# Fitting an antibody to an XRE family regulator

This site poses a problem of mixed chemistry. Leucines, a valine and a phenylalanine lie among acidic and polar groups on the target's helices and loops. A binder has to cover the greasy surfaces without stripping their polar neighbours of water and leaving them unpaired.

The target is a bacterial XRE family transcriptional regulator: MAKCHISNTIRVLRFNHHEMTQQQLADLVGVTRQTIVAIENGKYSPSLELAFKISRVFNLGVEDIFSYTEEQEK

The starting binder is an antibody Fv with heavy and light variable domains: VH: QVQLVQSGAEVKKPGASVKVSCKGSGYNFTEFFIHWVRQAPGQRLEWIGEILPLKNLIRYNQKFKGRVTLTVDISASTAYMELSSLRSEDTAVYYCARVPGAGGGNDIWGQGTLVTVSS VL: DVVMTQSPLSLPVTPGEPASISCRSSQSLLLGDILTLLNWYLQKPGQSPQLLIYGASNRASGVPDRFSGSGSGTDFTLKISRVEAEDVGVYYCMQDLQKPYTFGQGTKVEIK

Predicted structure:
């Protein structure tokens, strides 16, 4: 059975955006820093609303930042 | 050592196209935006667009709507800017830069490529 | 588009004295009351631009502490506390809040 998971490029985008910290992104989108850390590390999938909020910070679409990839079975 | 090295100067006639290359070395090419900026004689710097190789994520200045194309060849660590339907006012020095305004280490600029459009 | 307006456009200076350059934006450059997306560049004669200040007030790596930036909202200032001969060139402010990113007209600093 393939596992589904959401990947993202938030760390790369923060770095390219004035070295935005995880705390600063958290403040911009109304969540805790721990939530941003968990999302970046693939431990927590954001709600659709949160994914849009994050994308708007970078003036990007949701699929510009987040990707769905099925893992291969084994 | 981190570098961006651009292709050489070009002379073009109105209506032609030009494609400027920008080869990056000494860093992780895919994780940084490459920005394109130009400077016409006696004019201010002007942002053309940006591309992030990692996701082939591209944004253009609407001023160049339909005339500019940004691409990358990741295997060659090279970005390209193509500008079509050239006009005399497109005469400028064209720069590629790794992420203008990003504070994560030093910004890196190519040496500039003079494009002259004359009949 | 966000219009960036610099003054003065020409700034002759005497080495050892302070210099100040103003930049005004047509819109606030503040993102979410947290980040100010205003940068300063120096283009020395015959060279490509180089970053001096990002986020209105943060010096880029290797930039001497005689350079400082300040301001918020729409009004920004770059100060050089004691101008040196190597500081000559054209200074640009630049906003990267809203695409297209835009630059000021430039301020030419030269020794008089």
């Amino acid at each position: 059975m393939a596992k589904c998971h959401i990947s993202n490029t938030i760390r790369v985008l923060r770095f390219n955006h004035h070295e935005m910290t995880q705390q600063q992104l958290a403040d911009l989108v109304g969540v805790t820093r721990q939530t941003i850390v968990a999302i970046e590390n693939g431990k927590y999938s954001p709600s659709l609303e949160l994914a849009f909020k994050i994308s708007r910070v970078f003036n990007l679409g949701v699929e510009d930042i987040f990707s769905y990839t099925e893992e291969q079975e084994k | 050592q981190v570098q961006l090295v651009q292709s050489g100067a070009e002379v073009k006639k109105p209506g032609a196209s030009v494609k400027v290359s920008c080869k990056g070395s000494g860093y992780n090419f895919t994780e940084f935006f490459i920005h394109w900026v130009r400077q016409a004689p006696g004019q201010r710097l002007e942002w053309i667009g940006e591309i992030l190789p990692l996701k082939n994520l591209i944004r253009y200045n609407q001023k160049f709507k339909g005339r500019v194309t940004l691409t990358v060849d990741i295997s060659a660590s090279t970005a390209y800017m193509e500008l079509s339907s050239l006009r005399s006012e497109d005469t400028a020095v064209y720069y590629c830069a790794r992420v203008p305004g990003a504070g994560g280490g030093n910004d890196i600029w190519g040496q500039g490529t003079l494009v002259t459009v004359s009949s | 588009d966000v219009v960036m307006t610099q003054s003065p456009l020409s700034l002759p200076v005497t080495p050892g004295e302070p210099a100040s350059i103003s930049c005004r934006s047509s819109q606030s450059l503040l993102l979410g009351d947290i980040l100010t997306l205003l940068n300063w560049y120096l283009q020395k004669p015959g060279q490509s631009p180089q970053l001096l200040i990002y986020g209105a007030s943060n010096r880029a790596s290797g930039v001497p502490d005689r350079f400082s930036g300040s301001g918020s909202g729409t009004d920004f200032t770059l100060k050089i506390s004691r101008v040196e001969a190597e500081d000559v060139g054209v200074y640009y402010c630049m906003q990267d809040l809203q695409k297209p990113y835009t630059f000021g007209q430039g301020t030419k600093v030269e020794i008089k």

Numbering runs sequentially along each chain and follows no antibody scheme. Every structure here is predicted, and every effect is computed from the modelled interface rather than measured. Each step is compared with the current lead, initially the starting design, and its replacements are carried forward only where stated.

## The heavy loops around target N16 and E19

Step 1. Suppose only variants predicted to improve binding are worth making. Does heavy G103->P/G104->Y qualify?

Result: It does not; predicted binding is flat. In CDR-H3, heavy Y104 keeps the backbone hydrogen bond that glycine makes to target E19. Heavy G103 grazes E19, and the proline only brushes target F15 and E19. A bond made through the backbone needs no particular side chain, which may explain the tolerance.

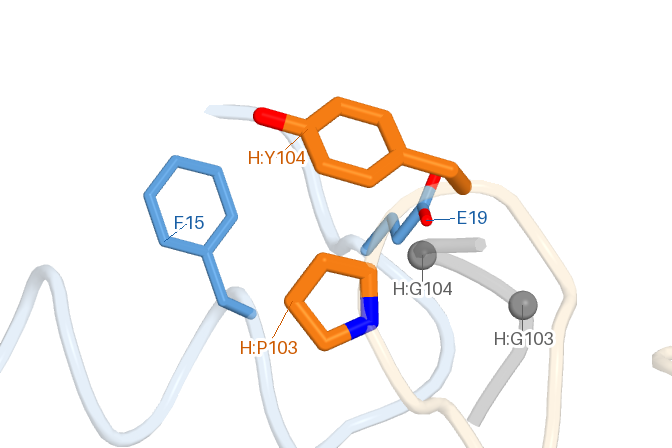
Heavy G103->P/G104->Y near target F15 and E19, with the old binder laid onto the new pose, old side chains gray, new ones orange and target residues blue. Only one of the repeated predictions is pictured each time, with dashes for its possible hydrogen bonds; the text goes by what most predictions agree on, which may be fewer bonds.

Step 2. Does heavy F33->P/G101->L show enhanced predicted affinity over the current lead?

Result: No, it is greatly diminished. In the lead, heavy F33 rests against target L13 and N16 and hydrogen-bonds to N16 through its backbone, while heavy G101 skims target H18. The variant cannot be placed reliably. Proline removes both the aromatic ring and the backbone NH, and leucine may crowd CDR-H3, so either could be responsible.

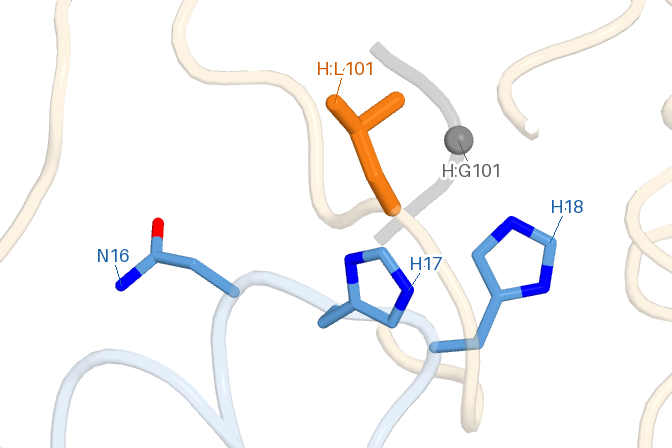
Heavy G101->L laid onto the earlier design's pose, near target N16, H17 and H18.

Step 3. Does heavy E31->N/light I34->F make the modelled association less stable?

Result: Yes, far less stable. Heavy N31 keeps the backbone bond to target N16 but loses glutamate's salt bridge with target R11 and its packing against V12. Light I34 lies against target Q24, D27 and L28, whereas phenylalanine misses D27. Contacts also rearrange in CDR-H2. Lost charge and altered shape are both plausible costs.

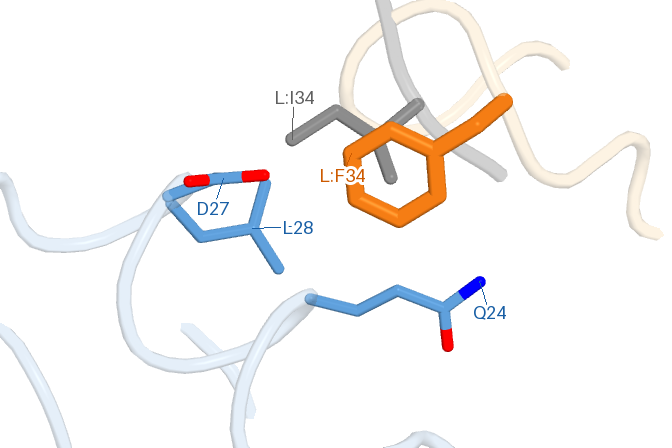
Light I34->F beside target Q24, D27 and L28.

Step 4. Is heavy G101->T/G103->A expected to keep, gain or lose binding?

Result: It is likely to lose binding. Heavy 101 trades a faint contact with target H18 for faint ones with F15 and E19, and heavy 103 still just reaches E19. Farther away, heavy E31 loses its salt bridge to target R11. Since heavy 103 accepts proline in step 1, the branched threonine is the likelier burden, though it is not tested alone.

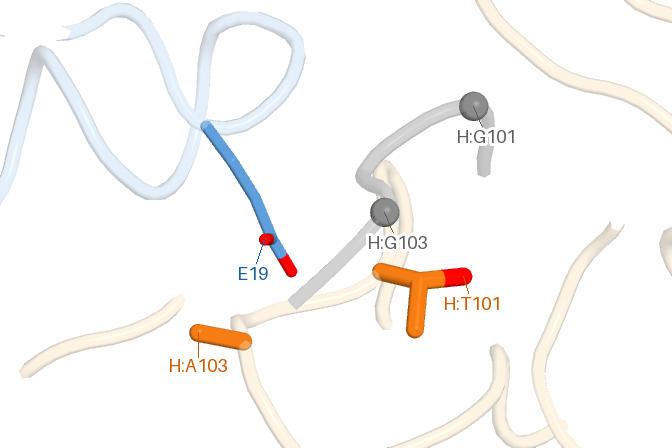
Heavy G101->T/G103->A near target E19, with the old binder laid onto the new pose.

## The light chain contacts and the adjoining heavy loops

Step 5. Is light I34->L/D96->N predicted to bind better than, worse than or the same as the current lead?

Result: Worse. Leucine at light 34 retains target D27 and L28 but lets go of Q24. Asparagine at light 96 keeps aspartate's hydrogen bond to target H18 without the accompanying packing. Heavy L54 and K55 also lose contacts. Both replacements preserve size, so branching or charge may matter here.

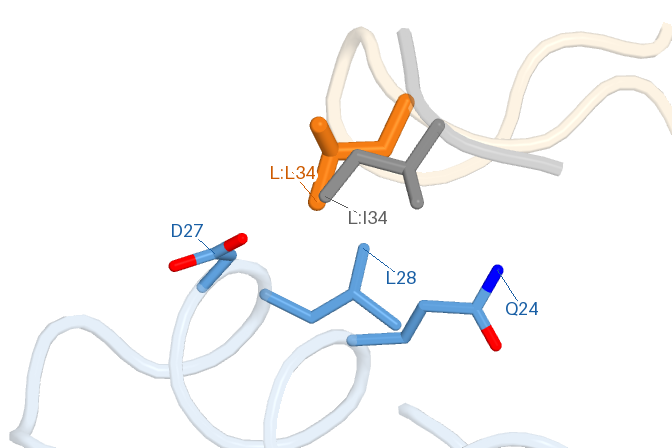
Light I34->L beside target Q24, D27 and L28.

Step 6. Is the design a worse predicted binder after heavy R59->L/light L31->M?

Result: No, it is expected to bind about the same. Heavy 59 exchanges a salt bridge with target D64 for packing against target L60. Light M31 covers target L28, as leucine does. The new nonpolar contact may offset the lost ion pair, while methionine appears to be an adequate greasy substitute.

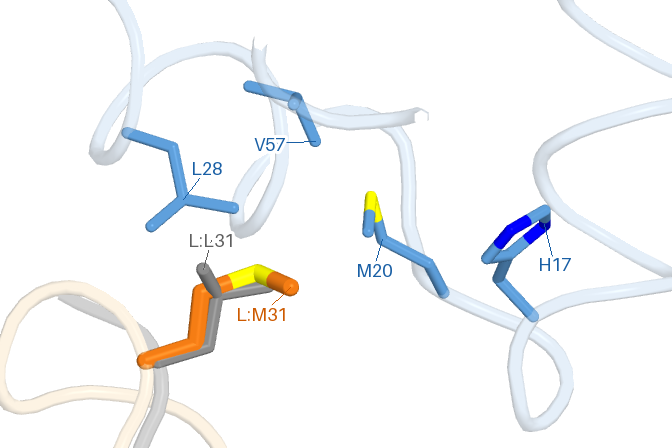
Light L31->M among target H17, M20, L28 and V57.

Step 7. If a variant must improve predicted binding to earn a place, does heavy N56->D/V99->N qualify?

Result: It does not; predicted binding goes down. Heavy 56 has no lasting target contact in either form, and heavy 99 loses its slight touch on target N16. The binder shifts, forming new contacts around target N16 and H17 but giving up others, including the R11 salt bridge and packing on L13. The effect is probably indirect, perhaps through loop shape.

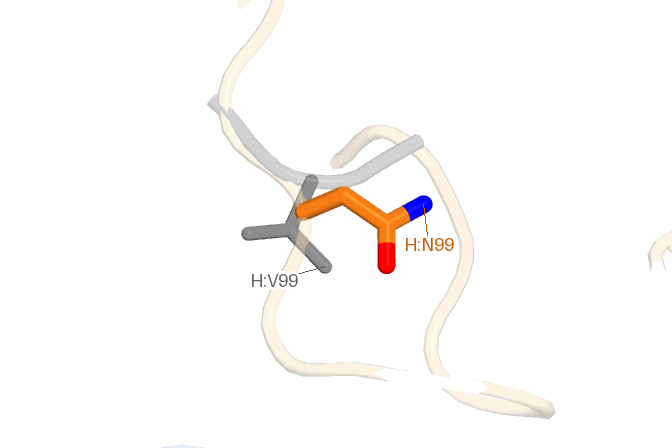
Heavy V99->N, with the old binder laid onto the new pose and no target residue close enough to draw.

Step 8. Does heavy G104->A/light G32->P enhance computed affinity over the current lead?

Result: No, it is sharply diminished. In the lead, the heavy G104 backbone bonds to target E19 and light G32 grazes target L28. The variant yields no dependable pose to compare. Heavy 104 accepts the much larger tyrosine in step 1, so suspicion falls on proline restricting the CDR-L1 backbone, without proof.

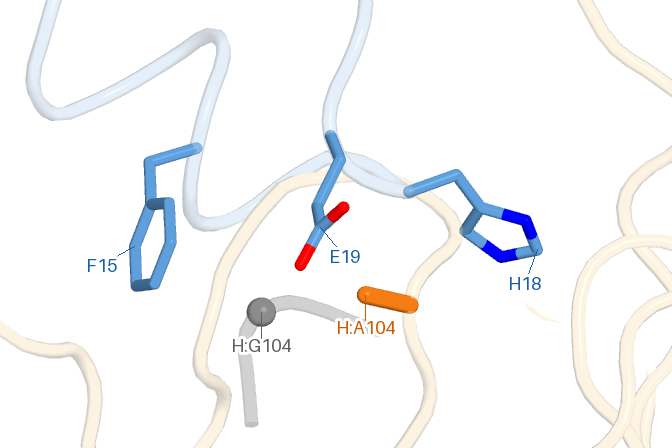
Heavy G104->A laid onto the earlier design's pose, near target F15, H18 and E19.

Step 9. Does light K99->R make the predicted association less stable?

Result: No, it becomes more stable. Lysine in CDR-L3 hardly reaches target F58, whereas arginine hydrogen-bonds to the backbone of target F58 and N59. The charge is unchanged, so the gain probably comes from the longer reach and flat array of donors that arginine offers to backbone carbonyls. This variant becomes the current lead.

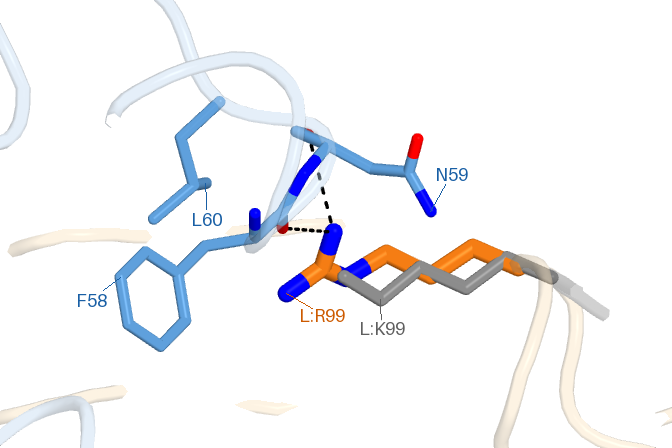
Light K99->R beside target F58, N59 and L60.

## Position 31 in CDR-H1 and CDR-L1

Step 10. Should we expect heavy E31->Y/G101->I to keep, gain or lose binding?

Result: It is likely to lose a great deal. In the lead, heavy E31 engages target R11, V12 and N16, and heavy G101 sits lightly against target F15, H18 and E19. No trustworthy pose emerges for the variant. Tyrosine cannot supply glutamate's charge, and isoleucine may not fit where glycine does.

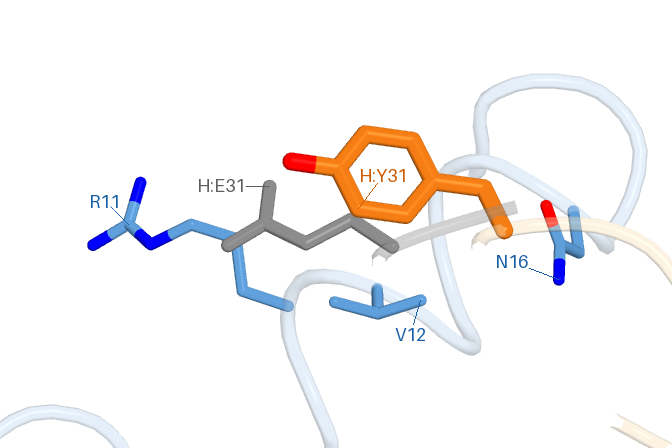
Heavy E31->Y with target R11, V12 and N16.

Step 11. For predicted binding, is light L31->N better than, worse than or the same as the current lead?

Result: Far worse. Leucine covers target L28, while asparagine instead lies against target R56 and bonds to its backbone. The binder shifts, and heavy F33 leaves target L13 and N16 for L60. Together with the tolerated methionine in step 6, this single replacement suggests that a nonpolar side chain at light 31 helps hold the whole interface in register.

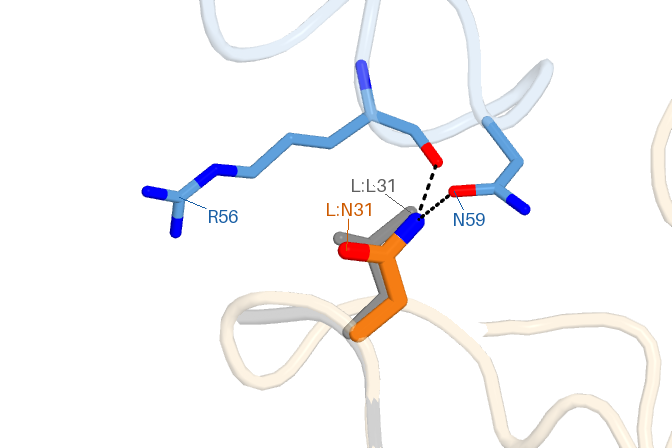
Light L31->N near target R56 and N59, with the old binder laid onto the new pose.

Step 12. Does heavy E31->Y/light L31->M give a worse modelled binder than the current lead?

Result: Yes, it is predicted to bind worse. The binder adopts a different pose. Heavy 31 leaves target R11, V12 and N16 and merely brushes L60 and D64, while light 31 loses target L28 and finds no steady partner. Methionine is tolerated in step 6, so tyrosine is the stronger suspect, although the accompanying residues differ.

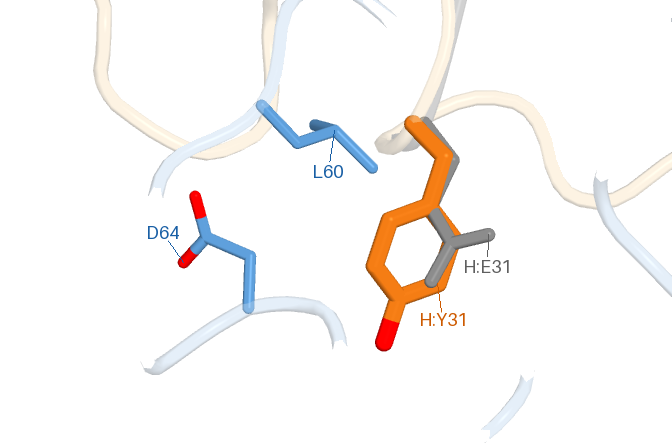
Heavy E31->Y near target L60 and D64, with the old binder laid onto the new pose.

## The surfaces around target D64 and H18

Step 13. With improved predicted binding as the requirement, does heavy K55->I qualify?

Result: It does not; computed binding is level. Lysine lies along target T9 and D64 and hydrogen-bonds to target S67 and the backbone of E63 and D64. Isoleucine keeps only the T9 packing, and the heavy G104 bond to target E19 also disappears. Lysine's bonds may bring little net benefit, since water competes for the same partners.

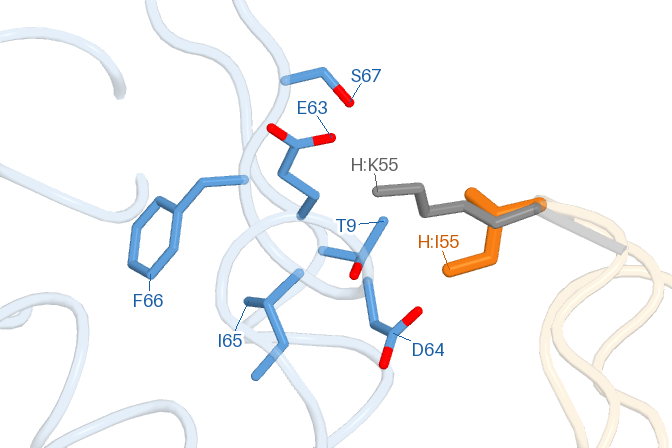
Heavy K55->I among target T9, E63, D64, I65, F66 and S67.

Step 14. Does light L35->Y/L37->F show enhanced modelled affinity over the current lead?

Result: No, it is much diminished. Light 35 moves from target M20 to H18, while light 37 stays against target H17 and H18. Heavy R59 gains packing on target L60, but contacts lapse between light I34 and target Q24, light L97 and target N59, and heavy K55 and target D64. Aromatic rings converging on the same histidine may crowd their neighbours out of position.

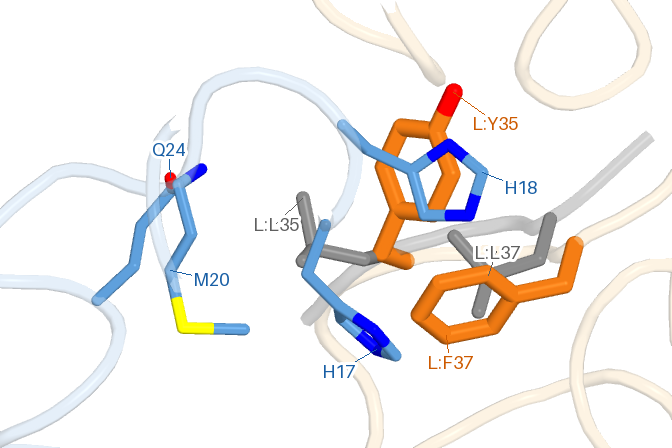
Light L35->Y/L37->F beside target H17, H18, M20 and Q24.

Step 15. Does heavy R59->M/A102->G destabilize the computed association?

Result: No, it becomes more stable. Methionine gives up arginine's salt bridge with target D64 and settles against target L60. Glycine at heavy 102 reduces alanine's packing on target F15 to a graze. Leucine makes the same trade at heavy 59 in step 6 without a gain, so the benefit may lie in methionine's particular fit, a freer CDR-H3, or both. Both replacements enter the current lead.

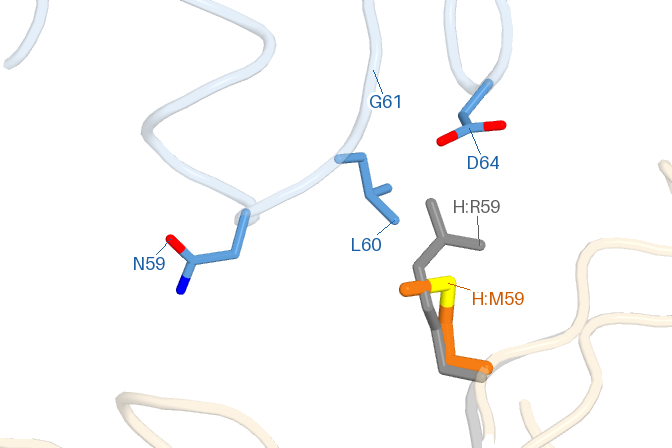
Heavy R59->M beside target N59, L60, G61 and D64.

Step 16. Is heavy P100->G/N106->I expected to keep, gain or lose binding?

Result: It is likely to gain binding. Heavy 100 swaps a faint contact with target N16 for one with E19, and heavy 106 has no steady partner before or after, so their own contacts do not explain it. Nearby, heavy V99 now presses against target N16, and the backbones of heavy G102 and G103 bond to target E19 and H18 respectively. Heavy F32, K55 and G104 lose contacts with target F15, D64 and E19 in turn. The pair plausibly lets CDR-H3 settle differently, and both replacements are kept.

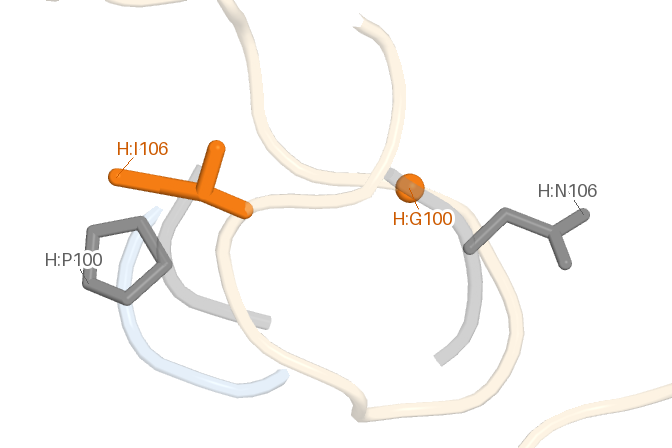
Heavy P100->G/N106->I, with the old binder laid onto the new pose and no target residue close enough to draw.

## The whole interface

The best design combines light K99->R with heavy R59->M/P100->G/A102->G/N106->I. It is predicted to bind far better than the start, and its interface is modelled with confidence.

Its sequence is: VH: QVQLVQSGAEVKKPGASVKVSCKGSGYNFTEFFIHWVRQAPGQRLEWIGEILPLKNLIMYNQKFKGRVTLTVDISASTAYMELSSLRSEDTAVYYCARVGGGGGGIDIWGQGTLVTVSS VL: DVVMTQSPLSLPVTPGEPASISCRSSQSLLLGDILTLLNWYLQKPGQSPQLLIYGASNRASGVPDRFSGSGSGTDFTLKISRVEAEDVGVYYCMQDLQRPYTFGQGTKVEIK

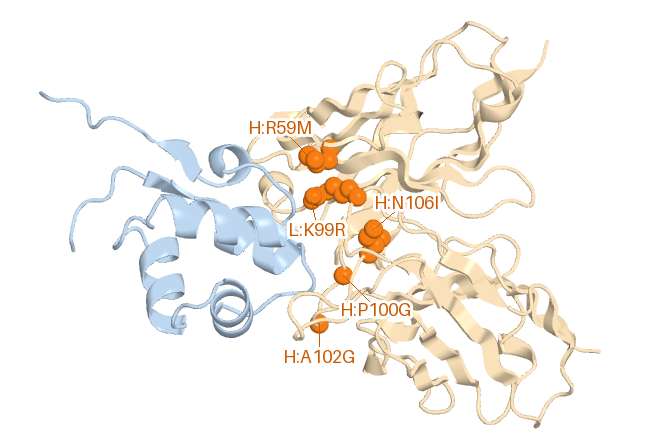
The final complex, with the target pale blue, the binder pale orange and side chains that differ from the start as orange spheres.

The predictions favor nonpolar cover for the target's greasy residues: light L31 and I34 on target L28, heavy F33 on L13, heavy L52 and L54 on V12, and heavy L57 and M59 on L60. Light 31 has the clearest evidence, accepting methionine but not asparagine.

Among polar contacts, they favor arginine at light 99 for the backbone of target F58 and N59, and a glycine-rich CDR-H3 whose backbone meets target H18 and E19. Paired replacements also argue for keeping light D96 against target H18 and heavy E31 against target V12 and N16, although the R11 salt bridge is absent from the final model. Heavy 55 and 59 can each do without a positive charge.

The predictions disfavor larger side chains at heavy 101, proline at heavy 33 or light 32, and aromatic rings at light 35 and 37 together. These warnings all come from paired replacements, so they mark risks without fixing the blame on any one residue.